# Replacements in a minibinder against an invasion-associated locus B family protein

The starting design is an 83-residue minibinder that sits against an invasion-associated locus B family protein from Pseudomonadota.

Target sequence: MSCDMLPGASEEQCALIQNVTAEDQPNVALSVIVLKTADQQARLLRVLAPLGVLLPNGLGLNIDGEDQGRVAFVRCLPNGCVAEVVMDDELIEKLSNGDTGIFIVFRTPEEGIGIPISLSGFAEGFEALP

Starting design: GRYVYDAEDFDNEDFYRLAREFIPEPDVYYYAFEQDGRIYYLAHAKRRVVLIYFDDNGRLVVIPRRGSAADVLREEGLNFHPR

All structures and outcomes here are computed, with no experimental confirmation.

The binder's first strand, from Tyr29 to Ala32, runs along the target loop Gly52–Pro56. Its first helix meets target Leu55, Pro56 and Phe73–Arg75, while its second strand reaches target Leu77 and Pro78. Each mutant is made from the running best, initially this design.

## A32K

Binder Ala32 shares a backbone hydrogen bond with target Gly52 and rests against Cys76. Relative to the running best, A32K greatly weakens the predicted association. No reliable pose emerges, possibly because a long, charged side chain cannot fit where a methyl group sat.

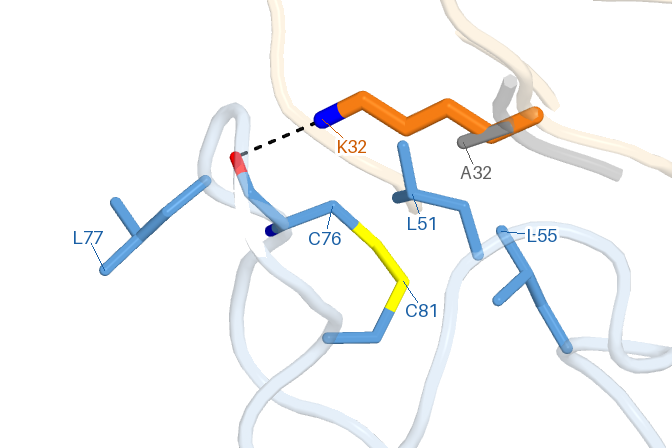
A32K, with the old side chain gray, the new one orange, and target residues including Leu55, Cys76 and Cys81 blue. Dashes in these pictures mark polar contacts in a single prediction; the text goes by what most predictions agree on, which may be fewer bonds.

## Y31F

Binder Tyr31 covers target Gly52, Val53 and Leu54 and hydrogen-bonds to the Arg107 backbone. The modelled interface after Y31F is about as stable as before, and tyrosine stays. Phenylalanine keeps the Val53 and Leu54 contacts, suggesting that the hydroxyl is dispensable.

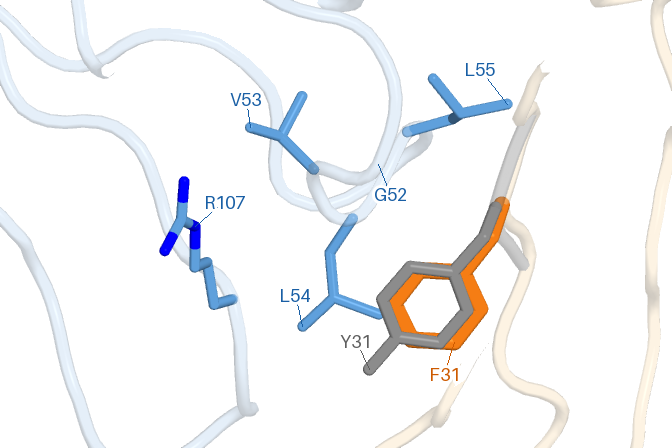
Y31F beside target Gly52, Val53, Leu54 and Arg107.

## Y31D

The same tyrosine, lying over target Gly52–Leu54, becomes aspartate. The prediction is a far worse binder, with no dependable placement. A short carboxylate probably leaves this surface uncovered and is costly to bury.

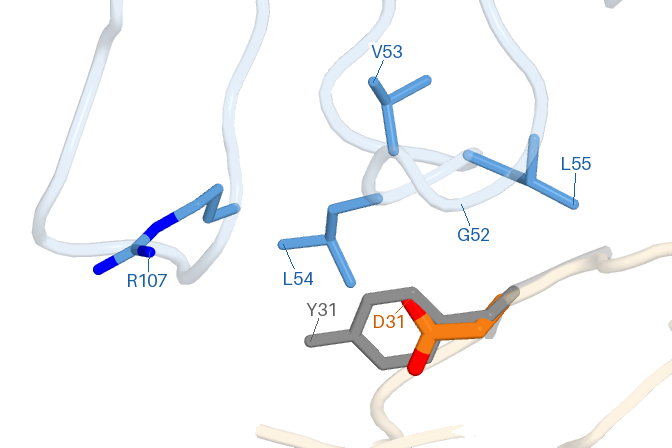
Y31D laid onto the earlier pose, near target Gly52–Leu55 and Arg107.

## I39L

Ile39, on the binder's second strand, contacts target Leu77 and Pro78. Once I39L is introduced, the computed interaction strengthens, and this mutant becomes the running best. Leucine meets target Leu51 and Leu77, so branching farther from the backbone may suit this hydrophobic patch.

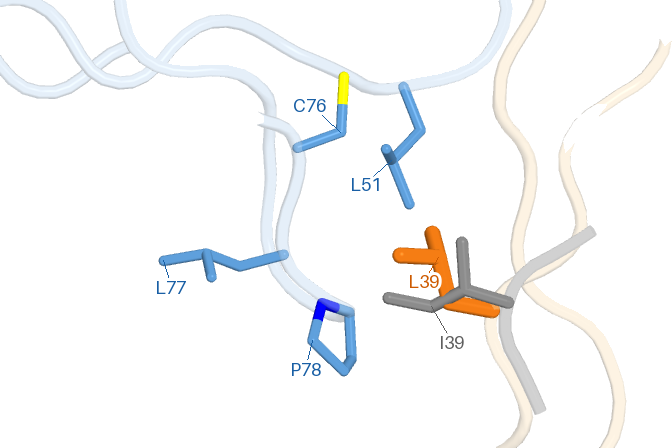
I39L among target Leu51, Cys76, Leu77 and Pro78.

## Y30L/Y31F

Binder Tyr30 pairs its backbone with target Leu55 and lies against Leu55 and Pro56, while Tyr31 covers target Gly52–Leu54. Y30L/Y31F sharply weakens the predicted association. Leu30 keeps the backbone bond and Pro56 contact but loses the Leu55 packing, Phe31 retains only Val53 and Leu54, and binder Tyr16 loses Pro56. Since Y31F was neutral earlier, the missing ring at position 30 is the likelier cause, though it is not tested alone.

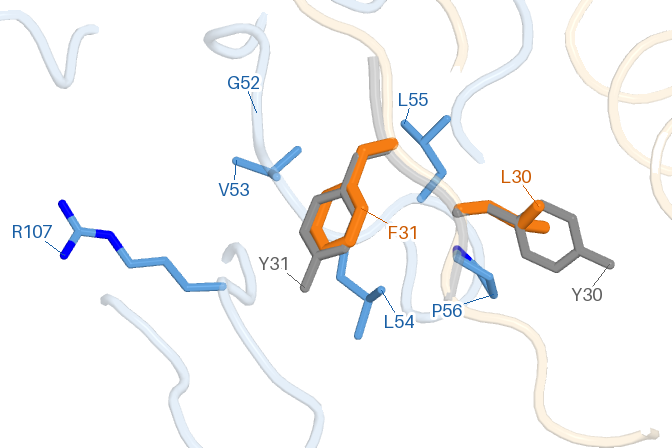
Y30L/Y31F along target Gly52–Pro56 and Arg107.

## Y16R

Tyr16, in the binder's first helix, leans on target Leu55 and Pro56. The interface after Y16R is predicted to be less stable. Arginine only grazes Pro56, and its flexible, charged chain probably covers this nonpolar pair less well than a ring.

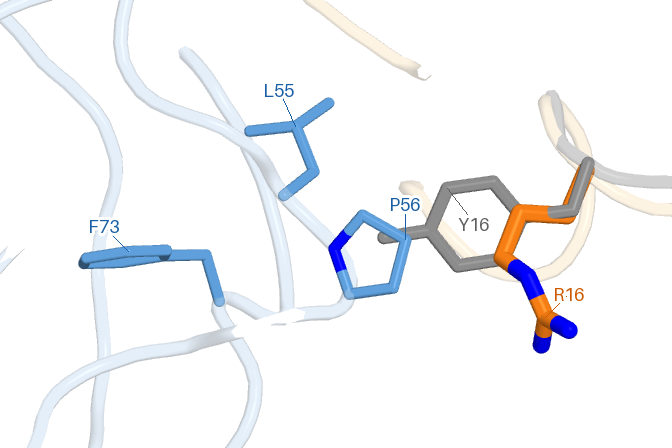
Y16R near target Leu55, Pro56 and Phe73.

## Y31R/R83S

Binder Tyr31 links target Gly52–Leu54 with Arg107, while the binder's terminal Arg83 only brushes target Thr108. Y31R/R83S is predicted to be roughly neutral and is not retained. Arg31 hydrogen-bonds to the Gly52 and Arg107 backbones and lies against Gly52 and Leu54. Ser83 skims Arg107 and Thr108, and binder Glu34 gains target Pro78. Arginine's length and hydrogen bonds may substitute for the ring, although the two effects are not separated.

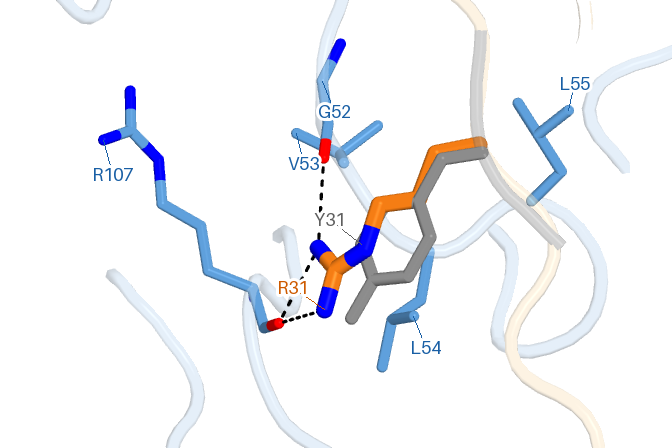
Y31R beside target Gly52, Leu54 and Arg107.

## Y31H

Binder Tyr31, still spanning target Gly52–Leu54 and Arg107, becomes histidine. With Y31H in place, the modelled interaction weakens. Histidine bonds to the Gly52 backbone and touches Leu54 but loses Val53 and Arg107, suggesting that a small polar ring reaches too little of the site.

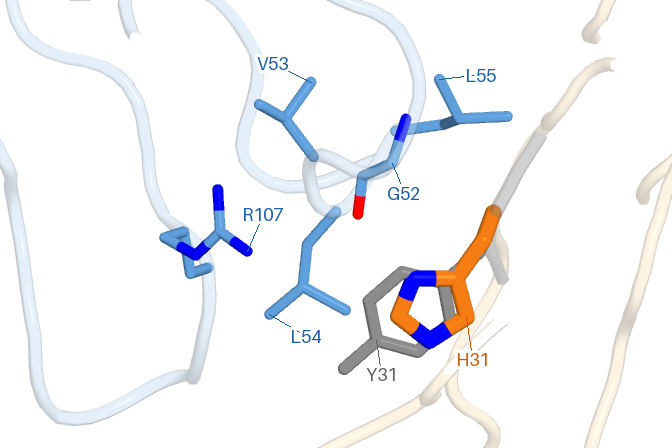
Y31H beside target Gly52, Val53, Leu54 and Arg107.

## N12S

Asn12, in the binder's first helix, hydrogen-bonds to the backbones of target Phe73 and Val74 and rests against Val74 and Arg75. Relative to the running best, N12S weakens the predicted association. Serine bonds to both backbones but loses the packing, which hydrogen bonds apparently do not replace.

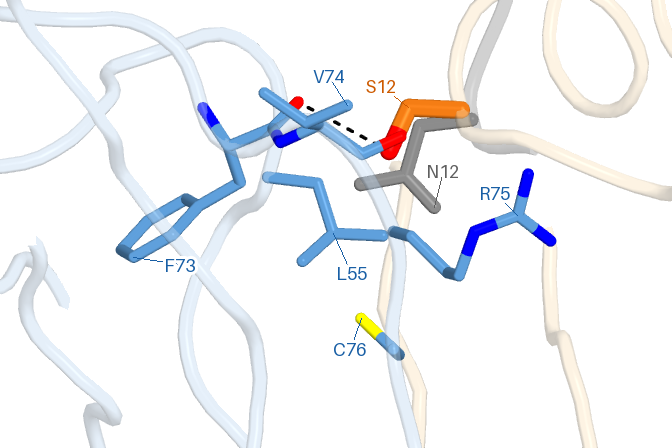
N12S next to target Phe73, Val74 and Arg75.

## Y31M/A32Y/F80T

Binder Tyr31, Ala32 and the loop residue Phe80 all contact target Gly52, with Ala32 also against Cys76. The computed interface after Y31M/A32Y/F80T is far less stable, and the pose is uncertain. Crowding at position 32 would agree with A32K, but any of the three replacements may contribute.

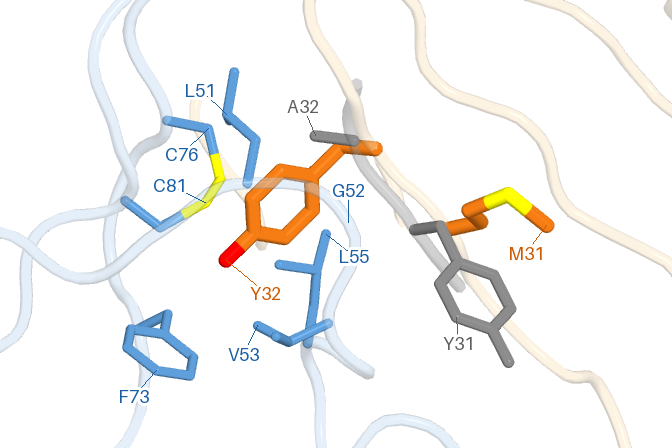
Y31M and A32Y laid onto the earlier pose, near target Gly52, Val53 and Cys76.

## E34T/Y41V

On neighbouring binder strands, Glu34 lightly touches target Leu51 and Pro78, and Tyr41 grazes target Cys76. E34T/Y41V is expected to bind far worse and yields no trustworthy pose. Such faint contacts do not explain the loss, though removing a large ring might disturb the binder's own packing.

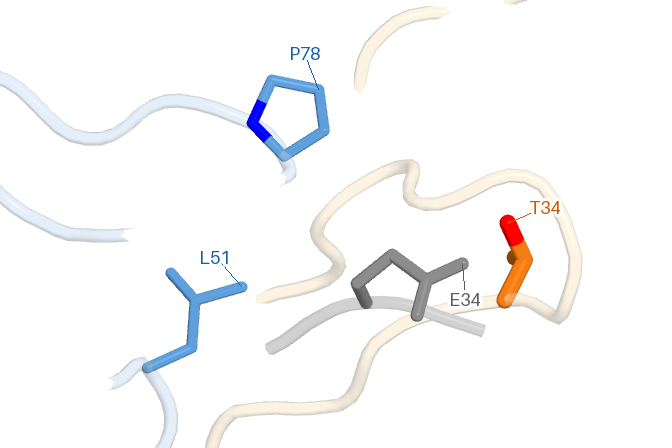
E34T laid onto the earlier pose, near target Leu51 and Pro78.

## L39F/F80Q

Binder Leu39 sits against target Leu51 and Leu77, and binder Phe80 against target Gly52. Once L39F/F80Q is introduced, the predicted interaction weakens greatly. The binder cannot be placed with confidence, which could reflect crowding at position 39, lost hydrophobic cover at position 80, or both.

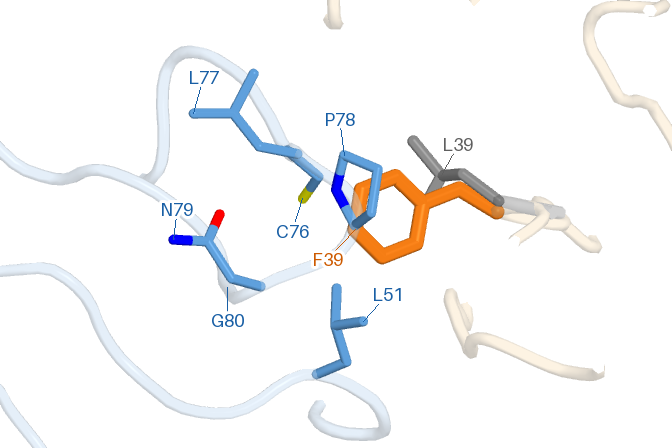
L39F laid onto the earlier pose, near target Leu51 and Cys76–Gly80.

## N12V/Y30F

Binder Asn12 engages target Phe73–Arg75, and Tyr30 covers target Leu55 and Pro56. N12V/Y30F strengthens the modelled association, and both replacements are carried forward. Val12 keeps the backbone bond to Val74 and packs against all of Phe73–Arg75, while Phe30 preserves the tyrosine's contacts. Binder Glu34 and Tyr41 gain target Pro78 and Cys76, respectively. Broader nonpolar contact may help, but neither replacement can be credited alone.

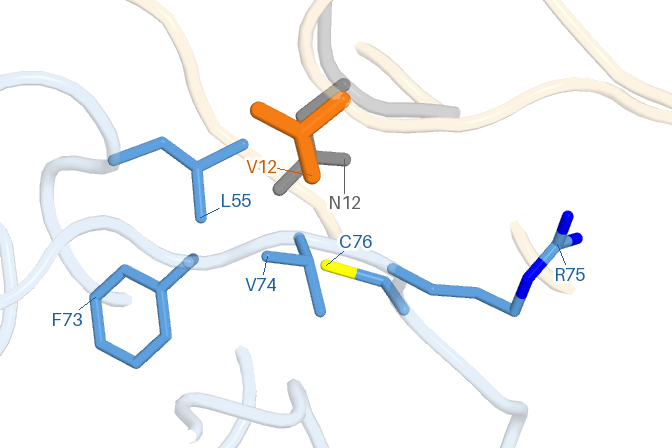
N12V next to target Phe73, Val74 and Arg75.

## D11T

Asp11, in the loop before the binder's first helix, makes only glancing contact with target Val74 and Arg75. The interface after D11T is predicted to be more stable, making this the running best. Threonine touches the target just as lightly. Binder Glu8 gains a backbone hydrogen bond to target Arg75, while Leu39 and Tyr41 lose packing against target Pro78 and Cys76. The benefit may be indirect, through the shape of the loop.

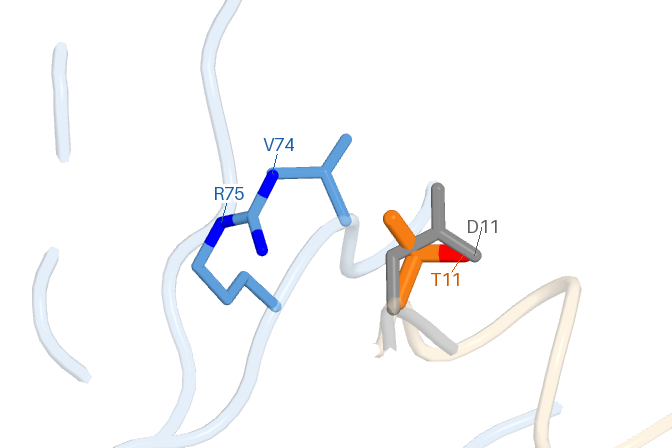
D11T near target Val74 and Arg75.

## L39K

Binder Leu39 now contacts target Leu51, Cys76 and Leu77. The prediction for L39K is a far worse binder. Lysine touches Cys76 and bonds to its backbone but loses both leucines, consistent with a patch that favors a hydrophobic partner.

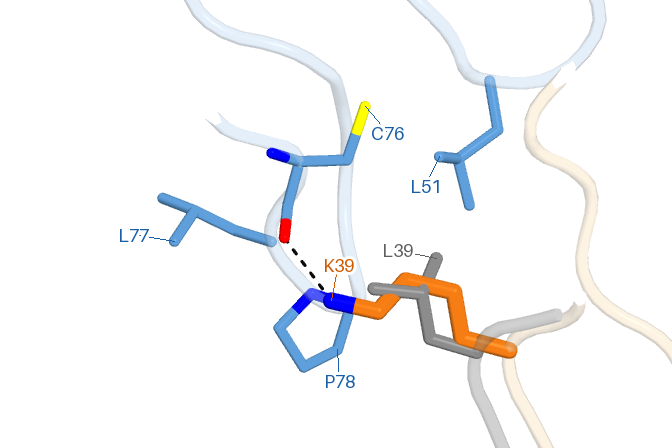
L39K among target Leu51, Cys76, Leu77 and Pro78.

## Y41F

Tyr41, on the binder's second strand, scarcely reaches target Cys76. With Y41F, the computed interaction persists essentially unaltered, and the running best stands. Phenylalanine settles against Cys76, but this contact seems to add little by itself.

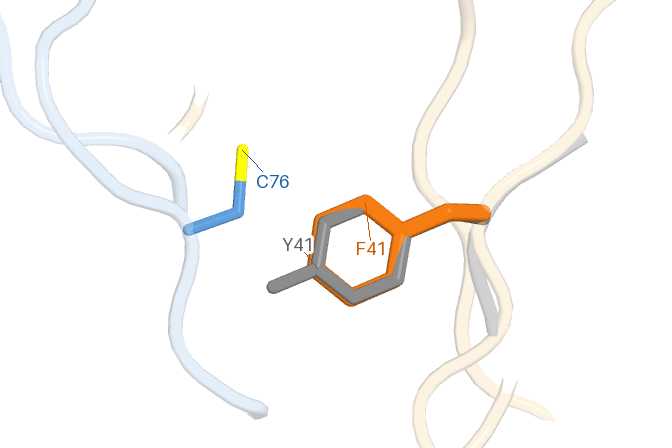
Y41F beside target Cys76.

## Y29W/Y41F/R83H

Binder Tyr29 lies against target Leu54 and Pro109, Tyr41 grazes target Cys76, and Arg83 rests on target Thr108. Y29W/Y41F/R83H strengthens the predicted association and becomes the running best. Trp29 adds Thr108 to the tyrosine's contacts, Phe41 meets Cys76, and His83 contacts both Arg107 and Thr108. As Y41F alone is neutral, wider coverage of target Arg107–Pro109 is a plausible reason, though the individual contributions are unresolved.

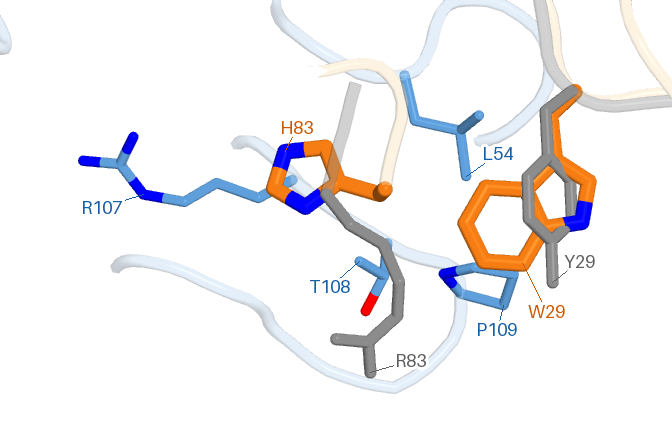
Y29W and R83H around target Leu54, Arg107, Thr108 and Pro109.

## W29I/F30Y

Binder Trp29 bridges target Leu54, Thr108 and Pro109, and Phe30 covers target Leu55 and Pro56. The modelled interface after W29I/F30Y is less stable, and neither replacement is kept. Ile29 retains only a faint touch on Leu54, whereas Tyr30 reproduces the phenylalanine's contacts. The lost indole is therefore the likelier cause, though it is not isolated.

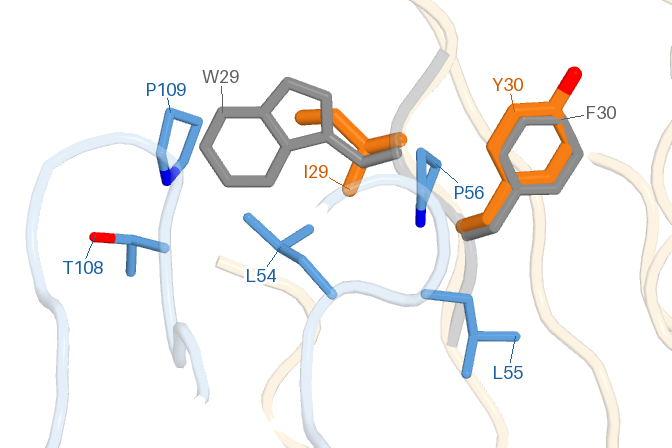
W29I/F30Y beside target Leu54–Pro56, Thr108 and Pro109.

## The final design and what the predictions favor

The best design overall carries D11T/N12V/Y29W/Y30F/I39L/Y41F/R83H. Its modelled interface is confident, and it is predicted to bind far better than the start.

Final design: GRYVYDAEDFTVEDFYRLAREFIPEPDVWFYAFEQDGRLYFLAHAKRRVVLIYFDDNGRLVVIPRRGSAADVLREEGLNFHPH

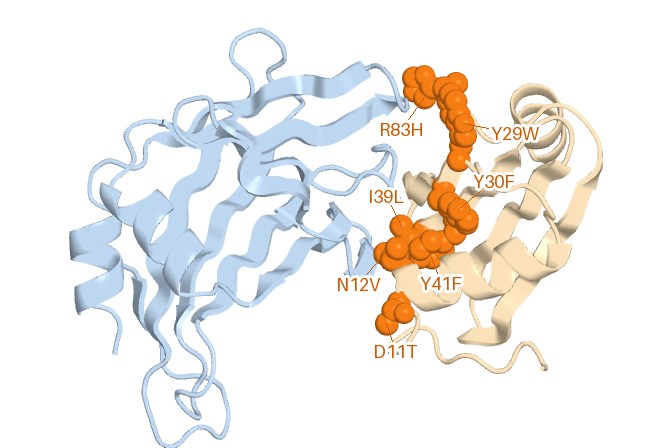
The final complex, with the target pale blue, the binder pale orange and side chains that differ from the start as orange spheres.

The predictions favor a binder strand that hydrogen-bonds to the backbones of target Gly52 and Leu55 and covers that loop with large side chains. Tryptophan suits binder position 29, reaching target Thr108 and Pro109, and aromatic rings suit position 30 and helix position 16, over target Leu55 and Pro56. Position 31 accepts tyrosine or phenylalanine, and arginine at least alongside R83S, while position 32 appears best left small.

Around this strand, they favor leucine at binder position 39 against target Leu51 and Leu77, threonine at 11, and valine at 12 (tested together with Phe30) against target Phe73–Arg75. They disfavor lysine at 32 or 39, arginine at 16, aspartate or histidine at 31, and serine at 12. In these mutants, a new hydrogen bond generally fails to make up for lost packing.